# How a nanobody grips a DinB family protein: the CDR3 interface

## The starting design and how it sits

The target is a DinB family protein from Deinococcus; the sequence used may be one domain of it. The binder is a nanobody. Numbering simply runs along each chain as shown, not by an antibody scheme.

Target sequence: MFMSAATLVYSQSPIPEIALCMDTLFGPPPATLQLLLDDPAEHDFPCAERLLSGLTPQQAVTVPPGLSHSIAAILAHMHANVAFNLGLIGSADPLSFQPPENPWPSVSAEEWPHLAQAFLADLARLGQVGQDAQELARTLYPATADEPGWTVGYKLAASVAKHNAYHFGQIALIRQLIGA

Starting design: QVQLVESGGGSVQAGGSLRLSCAASGSTDYIYAMGWFRQAPGKEREGVAALTVGSGRTYYANSVKGRFTVSLDNAKNTVYLQMNSLKPEDTALYYCAARFWDGGGAFYARAYNYWGQGTQVTVSA

Computed backbone of the complex, before any changes:
Amino acid sequence: MFMSAATLVYSQSPIPEIALCMDTLFGPPPATLQLLLDDPAEHDFPCAERLLSGLTPQQAVTVPPGLSHSIAAILAHMHANVAFNLGLIGSADPLSFQPPENPWPSVSAEEWPHLAQAFLADLARLGQVGQDAQELARTLYPATADEPGWTVGYKLAASVAKHNAYHFGQIALIRQLIGA
Amino acid sequence: QVQLVESGGGSVQAGGSLRLSCAASGSTDYIYAMGWFRQAPGKEREGVAALTVGSGRTYYANSVKGRFTVSLDNAKNTVYLQMNSLKPEDTALYYCAARFWDGGGAFYARAYNYWGQGTQVTVSA
């Protein structure tokens, strides 16, 4: 029982949020998060490996008429995001970890096979993190009075799984357009 | 390469209004969100208002909610901060910023890739 602290708080009684920060956001459970990142059973749409298979380097780097990006440019953008999030969650100081300056790296035809393999490898590394309940629950960005906190699990769901699903849809549509 | 140019700062008496503008040029198609931050002398930089470009969703610091409005003219690549009912506590250097990536909340300054030079707002009692 510890009343002197309660008495001191009365001059700040409207609870100036000494204890009131916004909530911390959590992601889905490990099994669900892993499948949202990449689903080898291919419920609803192809897994990442299948979506990227069978493309020649030239097909990958060609910007279709009327579009702004090739499949390779879209994948490089997705990979920059995956690599950033891998580095961020492994960082000793996430608040100081800088996002990539160029969100749309250039990709040559010669680079396409390496890019595809690097994306799949880094996505698999995130999939391993996605199976670790303790790591997923870890606070990445603390809550403040003005901002919710983010756990690792929330960051991966919101910044990687959602982002990948959006761009996988673009890649799938471009494949249909070009007959691949 | 995005360039951000703020304008509209100045001095007003308490209770007055100002409208800040931030014109974005360069590779603006890649911008995910635009934000306004401020820094008063001797204080840490803090988020004020932000807007996601695609959805138009807005975010406000509690200290400005109901008084400030952020908006976007997408055709002009310009974000505005309408500041009403200004208080001396609003005195600060106001920065426009752009980010290319989701994550870290609306006011996580390190997620913002490009910054303007700032425009001074001074509110007299």

Everything here is computed: a structure prediction model supplies both the poses and the judgments of better or worse binding, and nothing was tested in the lab.

The nanobody leans on the target mostly through its long CDR3. The surface it covers has three parts: helix residues such as H77, A80, N81 and F84; a proline-rich loop from F97 to W104; and a second loop running from Y141 to W150.

W101 of the binder is the centerpiece. It lies against the target's H77, A80, N81, P99, P100 and P103, and its side chain hydrogen-bonds to the backbone of P100. Nearby, the binder's F100 rests on P103, and N113 reaches the backbone of P100 with its side chain. Y30, in CDR1, covers P103 and W104.

On the other side, the backbones of A106 and F107 hydrogen-bond to the target's E147, and F107 also packs against it. The binder's Y108 sits on Y141 and its R110 on L95. From the framework, the backbone of N62 bonds to D146.

Each design below is compared with the parent, meaning the best design up to that point.

## The far side of CDR3 and the tip of CDR1

The first design carries two CDR3 mutations, Y108P and R110E. In the parent, Y108 stacks on the target's Y141, while R110 lies along L95. One mutation replaces an aromatic ring with a rigid proline, and the other turns a positive charge negative.

Together they are predicted to destabilize the complex, and the parent stays. The model gives no pose reliable enough to read new contacts from. Proline's stiff backbone may disturb the loop, but the pair cannot be split.

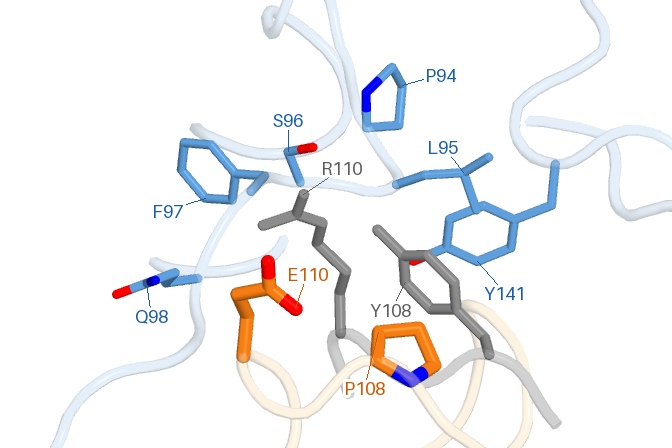
Close-up of Y108P and R110E in CDR3, with target residues including L95 and Y141 drawn; the old side chains are gray, the new ones orange and the target's residues blue. Each close-up shows one of several predicted models, with close polar atoms joined by dashes; only those that persist from model to model count as bonds in the text.

The next design combines Y30F in CDR1 with G105V in CDR3. Y30 covers the target's P103 and W104, and the mutation removes only its hydroxyl. G105 has just a light contact with E147 and W150, and valine gives it a branched nonpolar side chain.

This design ranks worse than the parent, which is kept. Again the pose is too uncertain to interpret, so the contacts offer no explanation and neither mutation can be singled out.

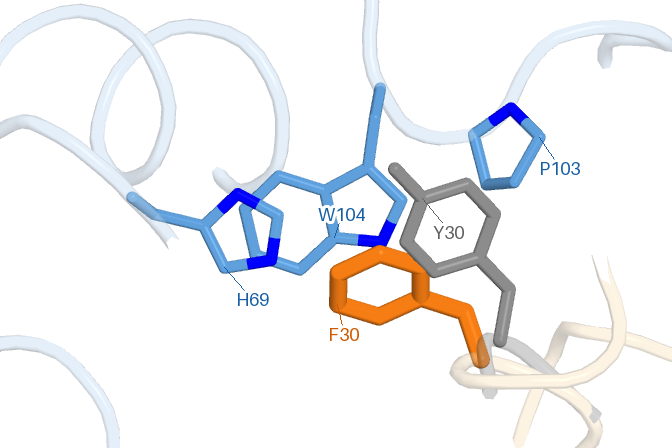
Close-up of Y30F, laid onto the earlier design's pose, with the target's H69, P103 and W104 drawn.

## Position 111, beside the proline-rich loop

Here a single mutation, A111L, is made near the end of CDR3. A111 only grazes the target's P99, and leucine is a larger side chain of the same nonpolar kind.

A111L is predicted to stabilize the complex by a large margin and becomes the new parent. L111 now packs firmly on P99. Elsewhere, the backbone of G103 gains a hydrogen bond to the target's K155, and the side chain of N113 gains one to the backbone of P99. The likely reason is that leucine buries more nonpolar surface against the proline.

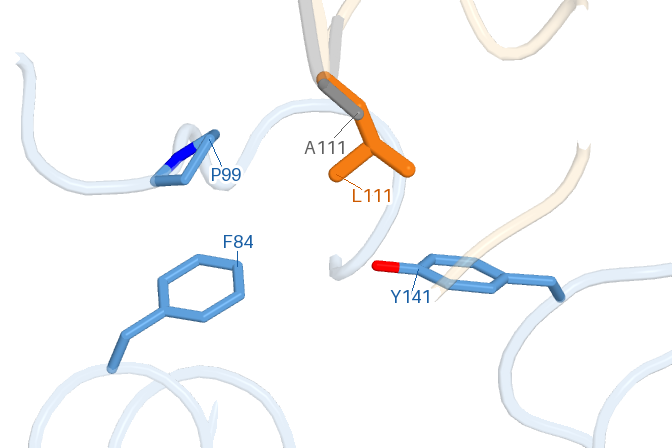
Close-up of A111L, with the target's F84, P99 and Y141 drawn.

The following design pairs Y108P with L111A. In the new parent, Y108 touches both L95 and Y141 of the target, and L111 covers P99. The second mutation restores the original alanine.

The design ranks far worse, so the parent carries on. No dependable pose comes with it. Losing leucine's nonpolar bulk probably accounts for part of the drop, since adding it alone had the opposite effect; the share due to proline at 108 remains unknown.

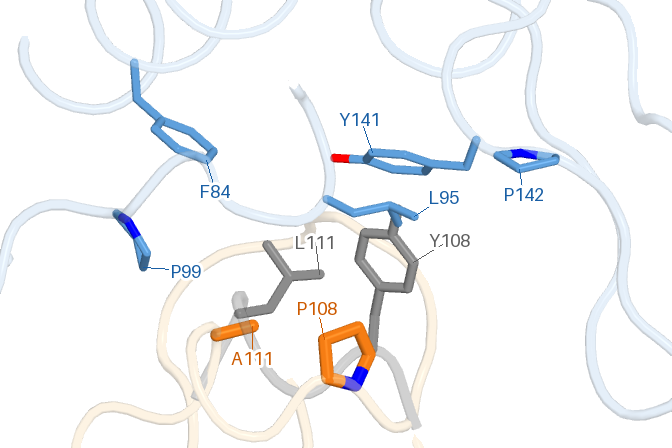
Close-up of Y108P and L111A, with target residues including L95, P99 and Y141 drawn.

## Positions 105 and 110, facing two different loops

Two CDR3 mutations come together next, G105P and R110G. G105 lightly touches the target's E147 and W150. R110 lies against L95 and S96, and glycine removes its whole side chain.

The pair is predicted to stabilize the complex, and this design becomes the parent. P105 packs on Y141, E147 and W150, while G110 keeps only slight contact with L95, Q98 and P99. L111 turns from P99 toward the target's F84 and Y141. Proline's nonpolar surface plausibly suits the two aromatic residues, although the gain belongs to the pair.

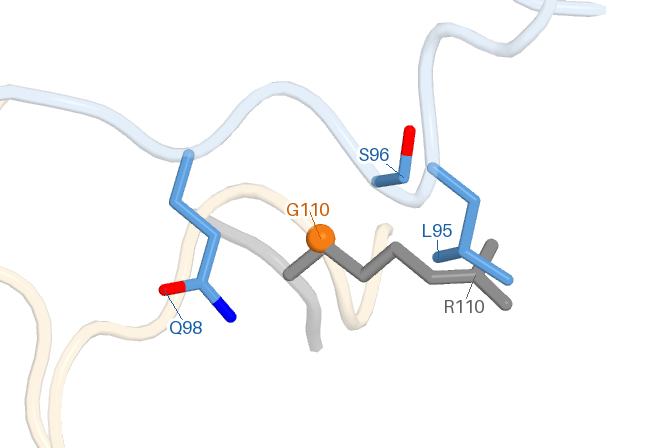
Close-up of R110G, with the target's L95, S96 and Q98 drawn.

A single mutation, P105L, then tests the same spot. P105 packs on the target's Y141, E147 and W150, and leucine is also nonpolar but more flexible.

P105L ranks worse, and the parent keeps its proline. Leucine touches the same three target residues, so the direct contacts do not explain the result. The differences lie elsewhere: L111 loses F84 and Y141, and the side chain of Y108 trades its hydrogen bond to the backbone of L95 for one to the backbone of P142. The backbone of Y112 gains a bond to Q98. Proline's rigidity may be what helps at 105.

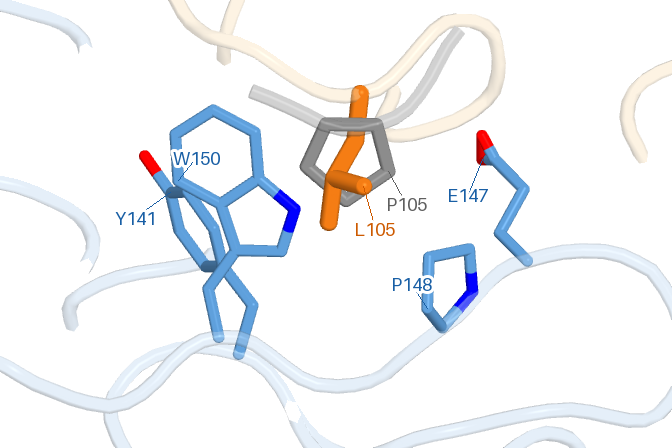
Close-up of P105L, with the target's Y141, E147, P148 and W150 drawn.

The next design joins A106K with G110L. A106 reaches the target's E147 through its backbone, and G110 skims L95, Q98 and P99. One mutation adds a long, positively charged side chain, the other a nonpolar one.

The prediction shows no real change, and the parent stays. K106 keeps the backbone bond to E147, as expected for a contact that does not depend on the side chain. L110 packs on S96 and Q98, but L111 swaps F84 and Y141 for P99, and the binder's F100 lets go of the target's E101.

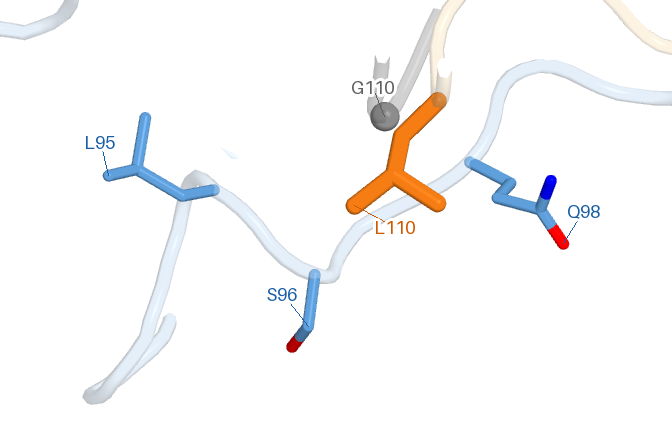
Close-up of G110L, with the target's L95, S96 and Q98 drawn.

## The middle of CDR3

G103F places a large aromatic ring where the parent has no side chain. G103 meets the target through a backbone hydrogen bond to K155.

The mutation is predicted to destabilize the complex, and glycine is retained. This happens even though F103 keeps the K155 bond and packs on the target's N81, F84 and P99. Meanwhile W101 loses its contact with P99, so the bulky ring may be crowding the tryptophan.

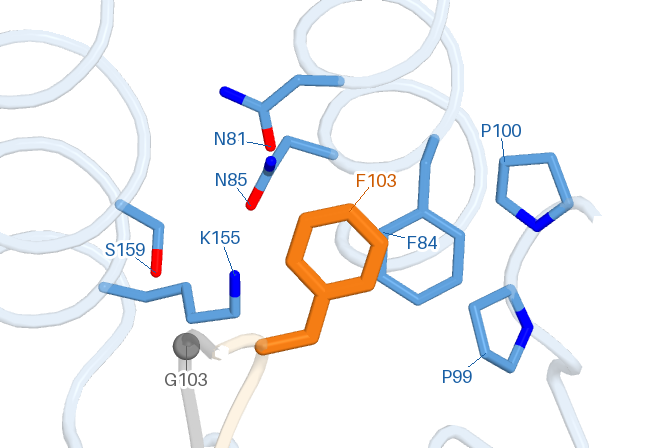
Close-up of G103F, with target residues including N81, F84, P99 and K155 drawn.

A106L returns to position 106, this time alone. The parent's alanine contributes its backbone bond to the target's E147, and leucine adds nonpolar bulk.

The design ranks level with the parent, which is not replaced. The bond to E147 survives, F107 gains contact with D146, and L111 gains P99. Because position 106 works through its backbone, the side chain probably matters little.

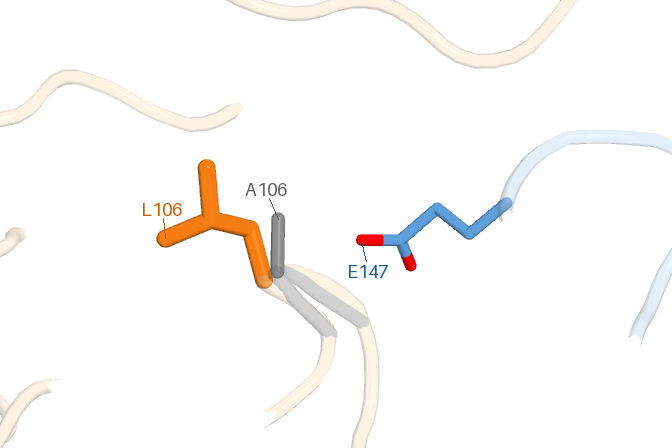
Close-up of A106L, with the target's E147 drawn.

Next come F100L and Y108V, each trading an aromatic side chain for a smaller nonpolar one. F100 packs on the target's E101 and P103. Y108 packs on L95 and Y141, and its side chain also hydrogen-bonds to the backbone of L95.

This design ranks better and becomes the parent. L100 and V108 keep all the packing of the residues they replace, though the Y108 hydrogen bond is gone. The backbone of G110 now bonds to that of L95, the backbone of Y112 bonds to Q98, and L111 adds P99 while leaving F84. The smaller side chains may let the loop settle closer, but the two mutations are not separated.

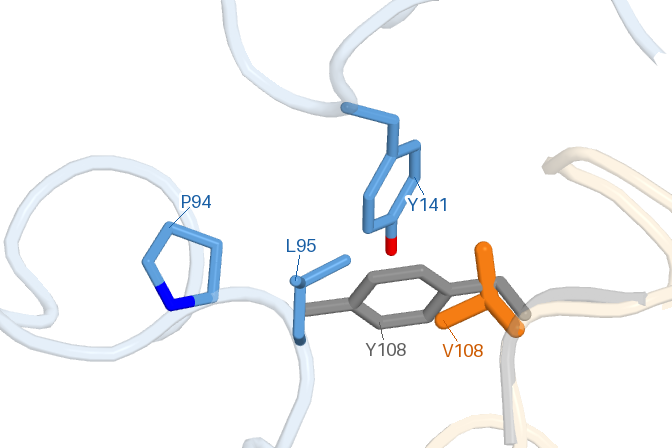
Close-up of Y108V, with the target's P94, L95 and Y141 drawn.

L100D and G104L are then tried together. L100 packs on the target's E101 and P103, while G104 makes only passing contact with Y141 and W150. The mutations put an acid at 100 and a nonpolar side chain at 104.

The pair is predicted to destabilize the complex strongly, and the parent holds. D100 keeps P103 but loses E101, and L104 still only grazes W150. Other contacts go too: W101 with H77, P105 with E147, and L111 with P99. An acid facing the target's own acidic E101 is a likely part of the problem, though G104L may share the blame.

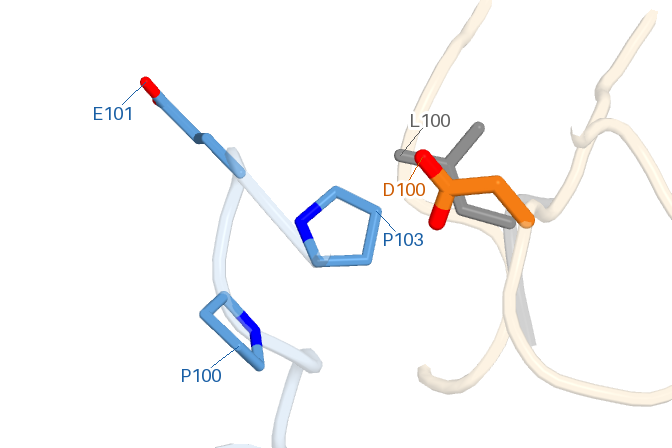
Close-up of L100D, with the target's P100, E101 and P103 drawn.

## CDR2 and CDR1, at the edges

This design mutates Y59R in CDR2 and G110S in CDR3. Y59 has no lasting contact with the target. G110 shares a backbone-to-backbone hydrogen bond with L95.

The outcome is a tie, so the parent is unchanged. R59 forms a salt bridge with the target's E147, as opposite charges should allow. The side chain of S110 bonds to the backbone of L95 and packs on S96, and N113 gains a bond to the backbone of P100. Against that, L111 loses P99 and Y112 loses its bond to Q98, so gains and losses may cancel.

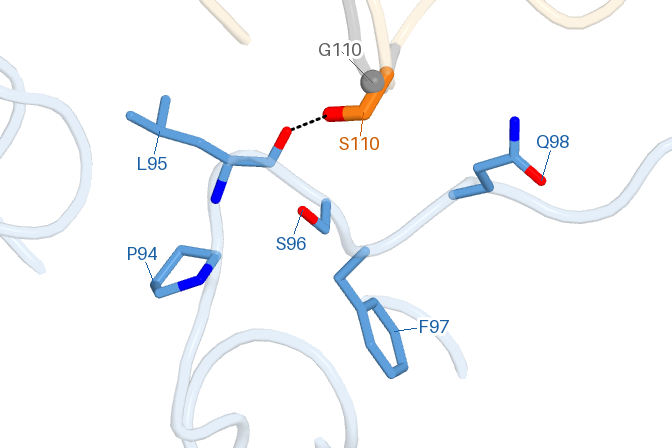
Close-up of G110S, with target residues including L95, S96 and Q98 drawn.

Y30E and R57H follow. Y30 covers the target's P103 and W104 from CDR1, while R57, in CDR2, has no steady contact. Glutamate swaps an aromatic ring for a negative charge.

Predicted binding is essentially unaltered, and the parent remains. E30 still touches P103 but gives up W104, H57 finds no steady partner, and N113 stops packing on E101. CDR1 probably contributes little here, being at the rim.

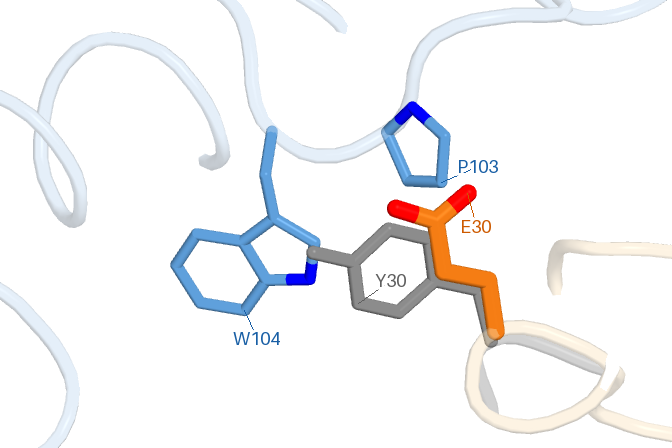
Close-up of Y30E, with the target's P103 and W104 drawn.

## The end of CDR3 and the P103 corner

Y112L changes one residue near the end of CDR3. Y112 bonds to the target's Q98 through its backbone, which leucine also has.

Even so, the design ranks far worse, and the parent keeps its tyrosine. The whole pose shifts: L112 has no steady contact, L100 leaves P103, and W101 leaves H77 and A80. Y30 now packs on and hydrogen-bonds to the target's N102, and the backbone of Q1 bonds to E101. The parent's contacts do not show why the tyrosine matters so much.

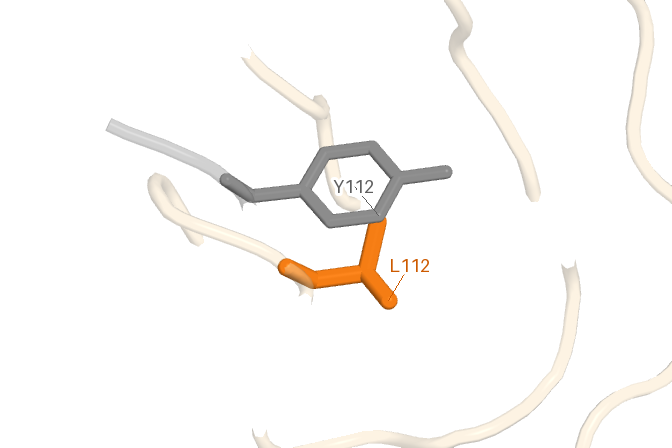
Close-up of Y112L, with no target residue near enough to be drawn.

Y30F and L100I are both mild changes at the P103 corner. Y30 packs on the target's P103 and W104, and L100 on E101 and P103.

The design and its parent come out about equal, so nothing is carried forward. F30 keeps both contacts, I100 keeps only P103, and L111 loses P99. Both new side chains remain nonpolar, which fits the small effect.

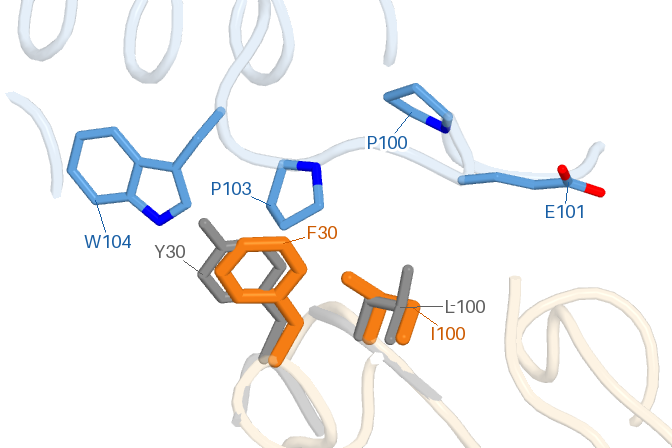
Close-up of Y30F and L100I, with the target's P100, E101, P103 and W104 drawn.

## The overall best design

The best design is the one that introduced F100L and Y108V, on top of A111L, G105P and R110G. It is predicted to bind far better than the starting design, in a confidently modelled pose.

Final design: QVQLVESGGGSVQAGGSLRLSCAASGSTDYIYAMGWFRQAPGKEREGVAALTVGSGRTYYANSVKGRFTVSLDNAKNTVYLQMNSLKPEDTALYYCAARLWDGGPAFVAGLYNYWGQGTQVTVSA

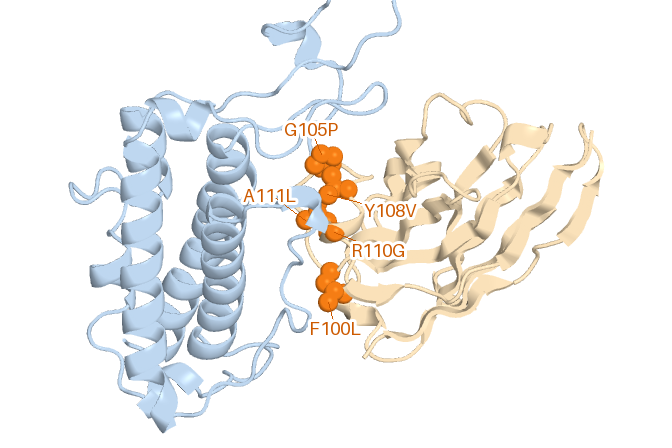
The whole final complex, with the target pale blue, the binder pale orange and the side chains that differ from the start shown as orange spheres.

## What this target wants from a binder

The predictions favor a mostly nonpolar CDR3 laid between the two target loops. W101 makes the broadest contact and was never varied, so keeping it is the cautious choice. Position 111 gives the clearest lesson: it wants leucine's bulk rather than alanine, near P99 and Y141.

Position 105 favors proline over leucine beside Y141 and W150; valine also appeared in a losing pair. At 100, a nonpolar side chain suits P103, while an acid near the target's E101 looks risky. Valine works at 108, whereas proline there appeared only in losing pairs.

Some positions need little from their side chains. Position 106 tolerates lysine or leucine because its bond to E147 comes from the backbone. Position 110 seems to accept glycine, serine or leucine, and CDR1 position 30 seems similarly forgiving, though most of that evidence comes from paired mutations.

Two residues are best left alone: G103, where a large ring is unfavorable, and Y112, whose replacement shifts the pose. More contacts do not guarantee a better prediction, as F103 and the R59 salt bridge both show.